The target is a ricin B lectin domain-containing protein from Nocardiopsis.

Target sequence: MFVSAAAACATAIGIMPAPSASASVVDIGESEYQIAFEKTGAKMTPWSGSTERTAIRVWPDDRAGMEWAVSRIGVNLGHTTYEIRNLRSDLCLQPMYGVTESGRRIEQAPCDERRTQRWHVEHVGGPAFQIIPLNNTYLAITPESPTATKSFLKLDYRNPIDPDYRWDFRPTIQPV

Starting minibinder sequence: MKETYKIGLYTFNVTGDRELTKKEKKALKKVMKKAIKYYEKKFGEKEQQFWISFDSSSNSFYVSFIVDNVLYPLRYKA

Here is the predicted structure of the unmutated complex.
């Protein structure tokens, strides 16, 4: 004869821990960064250091145009979306001509509030993030030549463990 | 290069675009101590993992750690 009625239900009624915050999203935090490709250390910059609309590439040495302001601009499916604005040109990161597709190069263009300039910055382990366009979350920014220290960037199909999609956001100012 | 260091409660996963010189290794030790000071000021003496990336072109160590799903990125000159 079993008289322990408390054992039958006690665990089912208790306070369930919320899904771990570690199971959700690590926030990048709004700040000013150099955005470095983890494999090579090369950093995002406009072609030729331009302050005009142009393609973005990675380059191995520090040069003008390598500082980017990352700002919260919205939410998509419960996840923060960011604007990524070049501090030299005052232009925003987007797929070239605002077309979100596999193989599309990346540019800086006049900032607007369109979805094509909105990015998820998704943590993928260690210090690294993937930079994912709002309009197609199967894609992320990768170099066209991921072993080269000088390369244009493109969107292509990602997975969380592919090292070709890992970006380190290196602070240009210390957080307080 | 890839190296792991332990200092007390703290693990440092260090990478870089090339092997460190003797001077840079001395700088790395100072950087690890500074990162520990920064961490302990905010969070106390608790086990923590850090990532450090050395970049020869900027002569800098970039340090990151995560607490409560917030990334804390720091920069120290070599």
């Amino acid at each position: 004869m079993f008289v322990s009625a408390a054992a039958a239900c006690a665990t089912a009624i208790g306070i369930m821990p919320a899904p771990s915050a570690s199971a959700s999203v690590v926030d990048i935090g709004e700040s000013e960064y150099q955005i470095a490709f983890e494999k090579t250390g090369a950093k995002m910059t406009p072609w030729s250091g331009s302050t005009e609309r142009t393609a973005i590439r990675v380059w191995p040495d520090d040069r003008a145009g390598m500082e980017w302001a990352v700002s919260r601009i919205g939410v998509n499916l419960g996840h923060t979306t960011y604007e990524i604005r070049n501090l030299r040109s005052d232009l925003c990161l987007q797929p070239m001509y605002g077309v979100t597709e596999s193989g599309r190069r990346i540019e800086q263009a006049p900032c607007d509030e369109r979805r094509t300039q909105r990015w998820h910055v998704e943590h993928v382990g260690g210090p690294a993030f993937q930079i994912i366009p709002l309009n197609n979350t199967y894609l992320a920014i990768t170099p066209e030549s991921p072993t080269a220290t000088k390369s244009f960037l493109k969107l292509d199909y990602r997975n969380p463990i592919d090292p070709d999609y890992r970006w380190d956001f290196r602070p240009t100012i210390q957080p307080v | 290069m890839k190296e792991t260091y332990k200092i007390g409660l703290y693990t440092f996963n260090v990478t870089g675009d090339r092997e460190l010189t003797k001077k840079e290794k001395k700088a790395l030790k100072k950087v690890m101590k500074k990162a520990i000071k920064y961490y302990e000021k905010k969070f106390g003496e608790k086990e923590q993992q850090f990532w450090i990336s050395f970049d020869s072109s900027s002569n800098s160590f970039y340090v990151s750690f995560i607490v409560d799903n917030v990334l804390y990125p720091l920069r120290y000159k070599a």

All structures and binding outcomes here are computed predictions, and none is an experimental measurement.

Does K42V, in the binder's first helix, make a better or a worse binder?

Result: A worse binder, by prediction. K42 hydrogen-bonds to the backbone of the target's terminal V176, whereas valine makes no lasting contact. The short, nonpolar side chain presumably cannot replace lysine's reach and hydrogen-bond donor. The starting design remains the current lead.

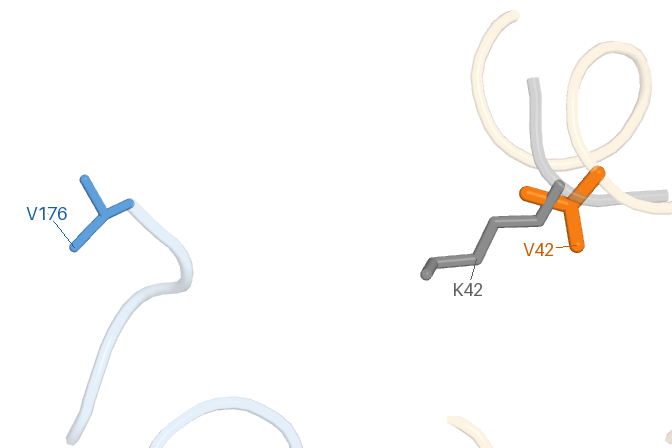
K42V beside target V176, with the old side chain in gray, the new one in orange and the target in blue. Throughout, dashed lines are the polar contacts of just the one model drawn; the text goes by what most predictions agree on, which may be fewer bonds.

How would binding shift if the binder took on L74Q in its fifth strand?

Result: It is predicted to stay about the same, so the edit is not kept. L74 rests against target Q174 and P175, while glutamine only grazes target P171. Elsewhere, binder N69 gains a hydrogen bond to the backbone of target A23, which may offset the lost packing.

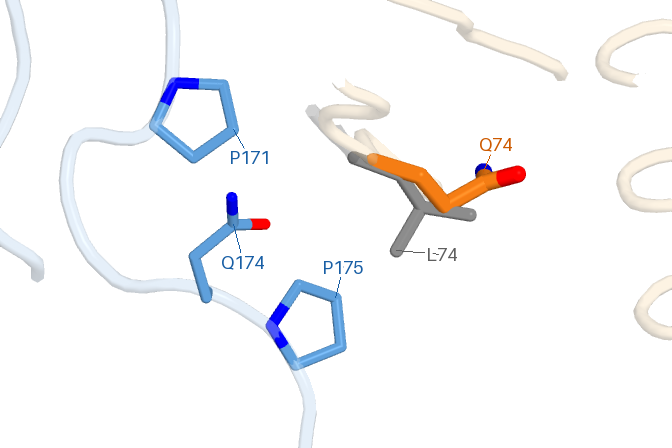
L74Q with target P171, Q174 and P175.

How does the P73L variant, edited in the same strand, bind compared with the current lead?

Result: It is predicted to bind more weakly. Both proline and leucine lie against target P171, so the contacts do not explain the difference. Proline's compact ring and restricted backbone may suit the shape of this site.

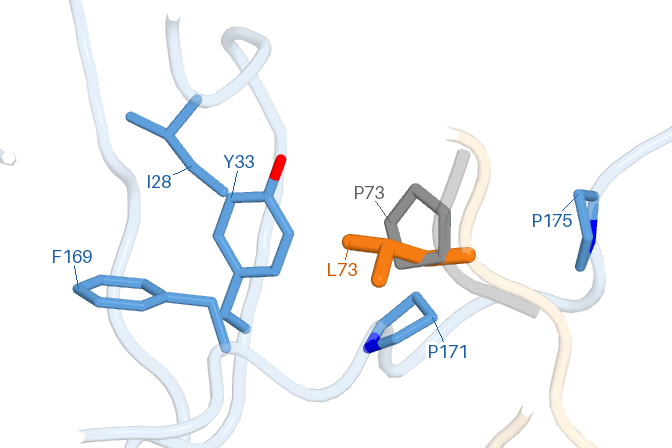
P73L among target I28, Y33, F169, P171 and P175.

Is the binder better or worse with L74F in its fifth strand?

Result: Neither; predicted binding is comparable, and leucine stays. Phenylalanine keeps the contact with target P175 but gives up the one with Q174. The larger hydrophobic group seems to be accommodated without adding anything useful.

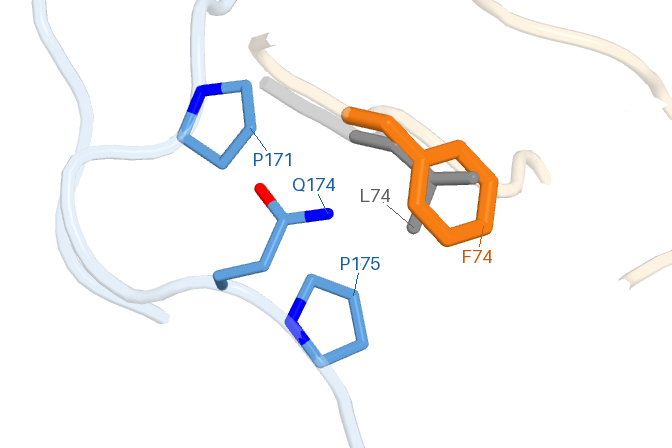
L74F with target P171, Q174 and P175.

What would L74V, at the same position, do to binding?

Result: Binding is expected to weaken. Valine only brushes target P171, Q174 and P175, and binder S57 loses its hydrogen bond to the backbone of target P60. Glutamine also gives up leucine's packing yet is tolerated, so valine's short, beta-branched shape or the lost hydrogen bond may be what sets it apart.

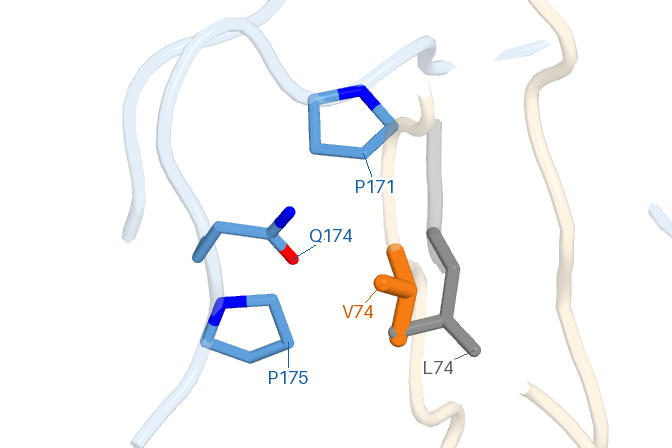
L74V with target P171, Q174 and P175.

How does the I66Y variant, edited in the binder's fourth strand, compare with the current lead?

Result: It is predicted to bind far more weakly. I66 nestles against target V26 and H123, but the tyrosine variant cannot be placed reliably on the target, so its contacts are unknown. One possibility is that the long, polar-tipped ring does not fit where isoleucine does.

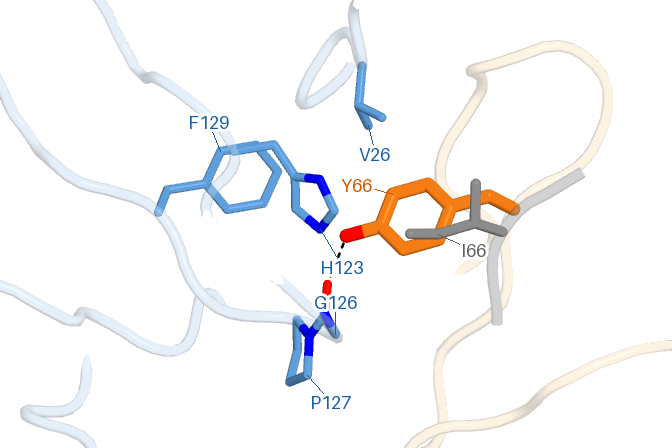
I66Y with target V26, H123, G126, P127 and F129.

Does Y62P, also in the fourth strand, give a better or a worse binder?

Result: A worse one, as modelled. Proline contacts target R170 just as tyrosine does, but other contacts rearrange. Binder P73 meets target Y33, and binder R75 settles against target P171 and hydrogen-bonds to its backbone, while binder S57 loses its bond to target P60. Proline lacks both an aromatic ring and a backbone NH, so it may cover R170 less well and disturb the strand.

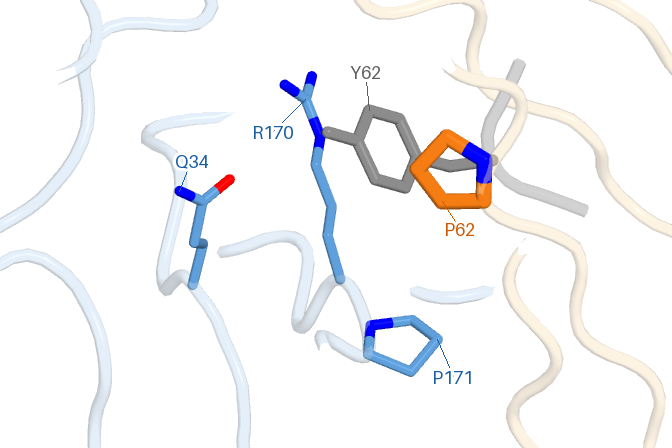
Y62P near target Q34, R170 and P171.

How would binding respond to Y72H in the binder's fifth strand?

Result: It is predicted to strengthen, and this variant becomes the current lead. Neither tyrosine nor histidine makes a persistent contact with the target, so the contacts leave the gain unexplained. An indirect effect on the strand, whose neighboring L71 and P73 both meet the target, is possible.

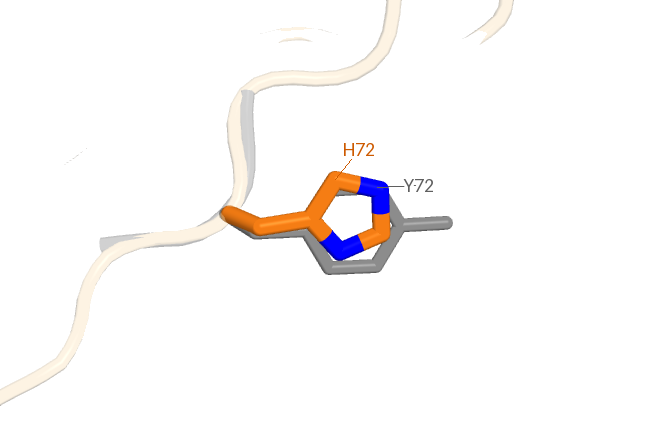
Y72H, with no target residue near enough to be drawn.

How does a variant adding V70L, in the fifth strand, bind compared with the current lead?

Result: It is predicted to bind more tightly, making V70L/Y72H the current lead. Valine only skims target V26 and D27, whereas leucine sits firmly against D27. Its extra length probably lets it reach a surface that valine nearly misses.

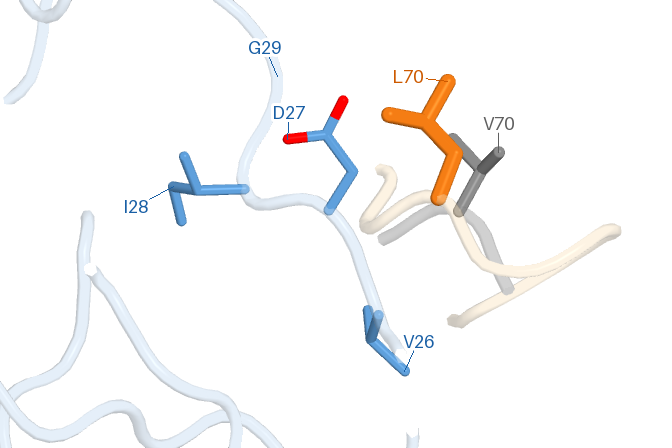
V70L beside target V26, D27, I28 and G29.

Would S64W, in the fourth strand, turn this into a better or a worse binder?

Result: A far better binder, by prediction, and S64W/V70L/Y72H becomes the current lead. Serine hardly reaches target P127. Tryptophan lies against target P127, D168 and R170 and hydrogen-bonds to the backbone of F169. Nearby, binder D55 gains packing against target R170, while binder S53 loses its hydrogen bond to that arginine. The indole likely fills space that serine leaves empty, offering a broad face for packing and an NH for a backbone carbonyl.

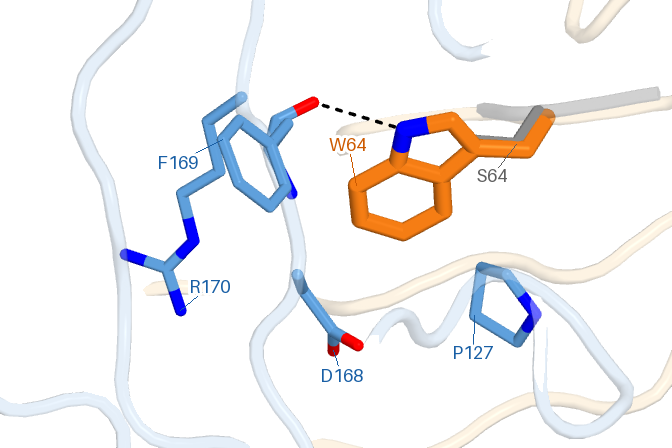
S64W among target P127, D168, F169 and R170.

How would binding shift with L71F in the binder's fifth strand?

Result: It is expected to weaken greatly. Phenylalanine keeps leucine's backbone-to-backbone hydrogen bond with target D27 and its packing against F129, and it adds contact with target I28. Those contacts alone do not account for the drop. The rigid ring may crowd a site that leucine already fills.

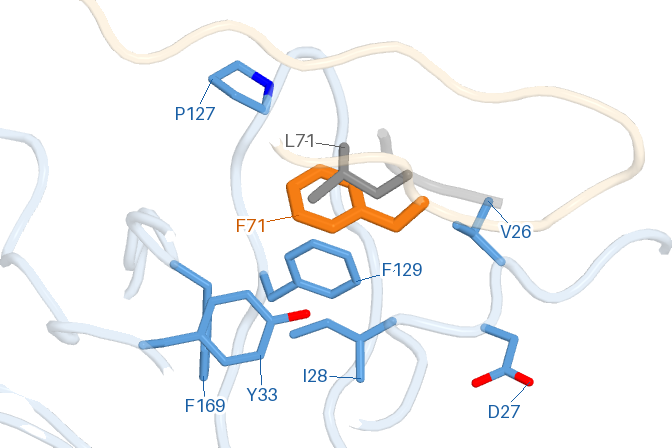
L71F with target residues including D27, I28, F129 and F169.

How does the L70K variant, edited one position earlier, compare with the current lead?

Result: It is predicted to bind about as well, and leucine is retained. Lysine trades the close packing against target D27 for glancing contact with V26 and D27. Despite the opposite charges, no salt bridge appears. Leucine's snug contact therefore seems dispensable.

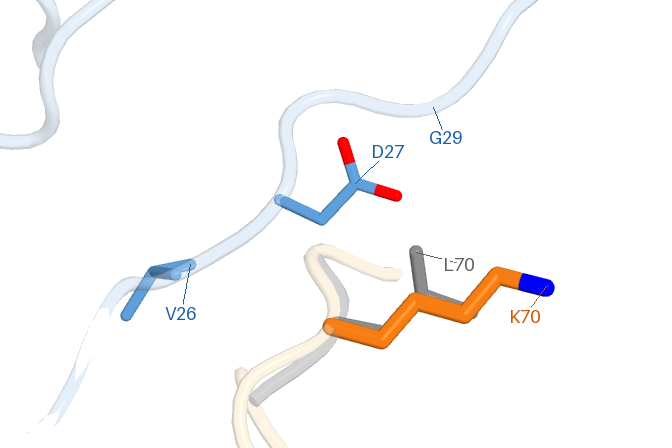
L70K beside target V26, D27 and G29.

Does L70Q, at that same position, make the binder better or worse?

Result: Neither; modelled binding stays comparable, and the current lead is unchanged. Glutamine replaces packing against target D27 with a hydrogen bond to its backbone. Leucine, lysine and glutamine fare alike, and leucine outperforms valine, which suggests that length or the absence of beta-branching matters more here than hydrophobicity.

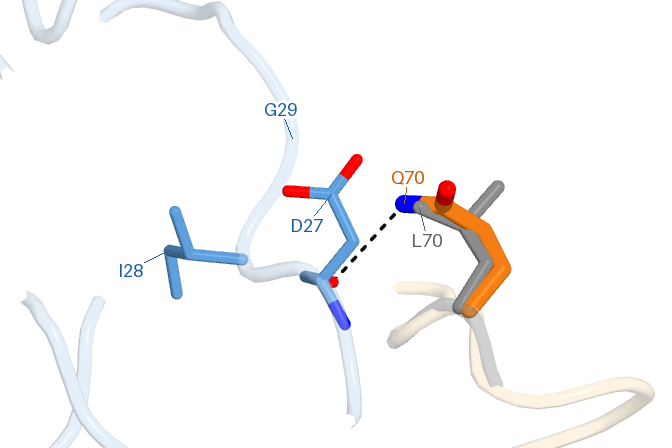
L70Q beside target D27, I28 and G29.

What would happen to binding if the binder took on L71Y in its fifth strand?

Result: It is predicted to weaken sharply. Tyrosine preserves the contacts with target D27 and F129, reaches I28 and hydrogen-bonds to the backbone of target F169. Meanwhile, binder W64 loses its packing against target R170. Tyrosine may interfere with the tryptophan, but phenylalanine also does much worse without that loss, so aromatic bulk is the likelier shared problem.

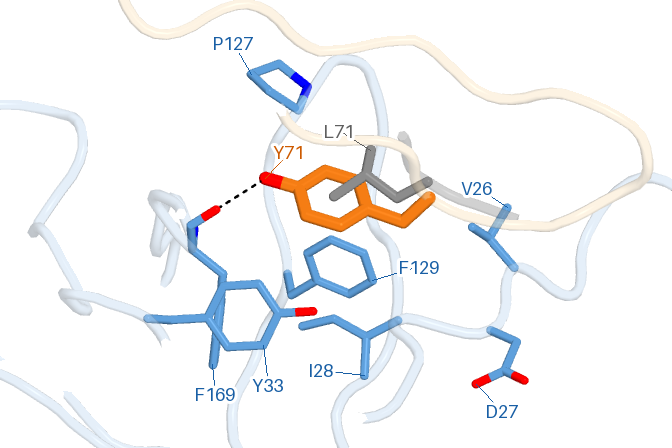
L71Y with target residues including D27, I28, F129 and F169.

How does the Y62L variant, edited in the fourth strand, bind relative to the current lead?

Result: More weakly, according to the prediction. In the current lead, Y62 spans target R170 and P171, whereas leucine meets only R170. Binder D55 also stops packing against R170. New hydrogen bonds, from binder S57 to target D62 and from binder R75 to target Q34 and the P171 backbone, do not make up the difference. With both leucine and proline falling short, tyrosine's long, flat side chain seems to suit this surface.

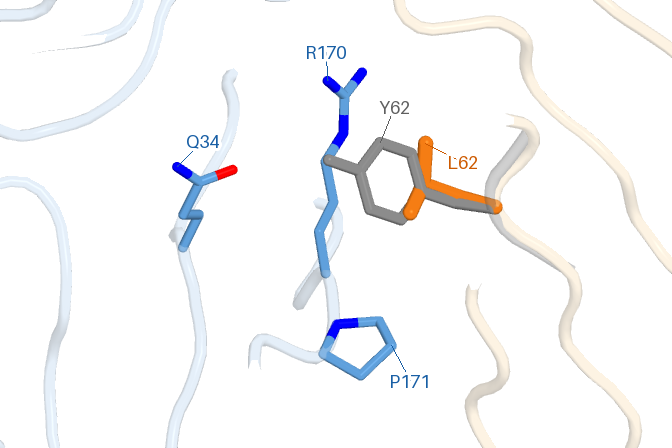
Y62L near target Q34, R170 and P171.

The best design overall is S64W/V70L/Y72H. It is predicted to bind far better than the starting design, and its interface is modelled with confidence.

Final sequence: MKETYKIGLYTFNVTGDRELTKKEKKALKKVMKKAIKYYEKKFGEKEQQFWISFDSSSNSFYVWFIVDNLLHPLRYKA

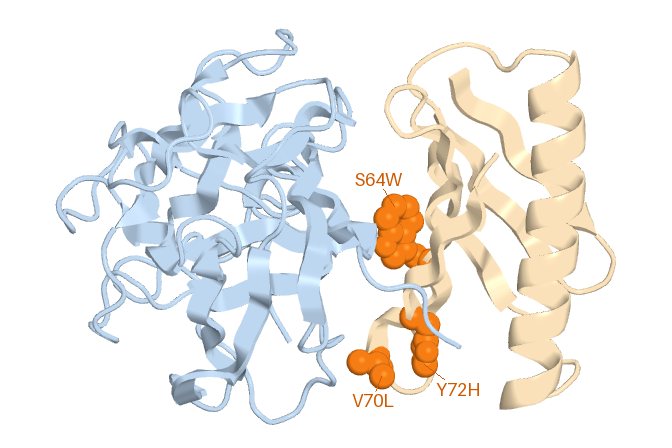
The final complex, with the target in pale blue, the binder in pale orange and the side chains that differ from the start as orange spheres.

The predictions favor an interface carried mainly by the binder's fourth and fifth strands. The largest gain comes from tryptophan at binder position 64, which covers target P127, D168 and R170 and bonds to the F169 backbone. Along the same strand, they favor tyrosine at 62 against target R170 and P171, and isoleucine at 66 against target V26 and H123. In the fifth strand, they favor leucine at 71 against target F129, with its backbone paired to target D27, and proline at 73 against target P171. Binder W51, D55, S57, N69 and R75 supply further contacts, though no variant tests them.

Binder position 70 accepts leucine, lysine or glutamine, and position 74 accepts leucine, phenylalanine or glutamine. Histidine is preferred to tyrosine at 72, for no reason evident in the contacts. The predictions argue against valine at 42, 70 or 74, proline or leucine at 62, and leucine at 73, and most strongly against tyrosine at 66 and phenylalanine or tyrosine at 71. Added bulk appears to help where a small residue leaves the target surface uncovered, while extra contacts at an already filled site can accompany much weaker predicted binding.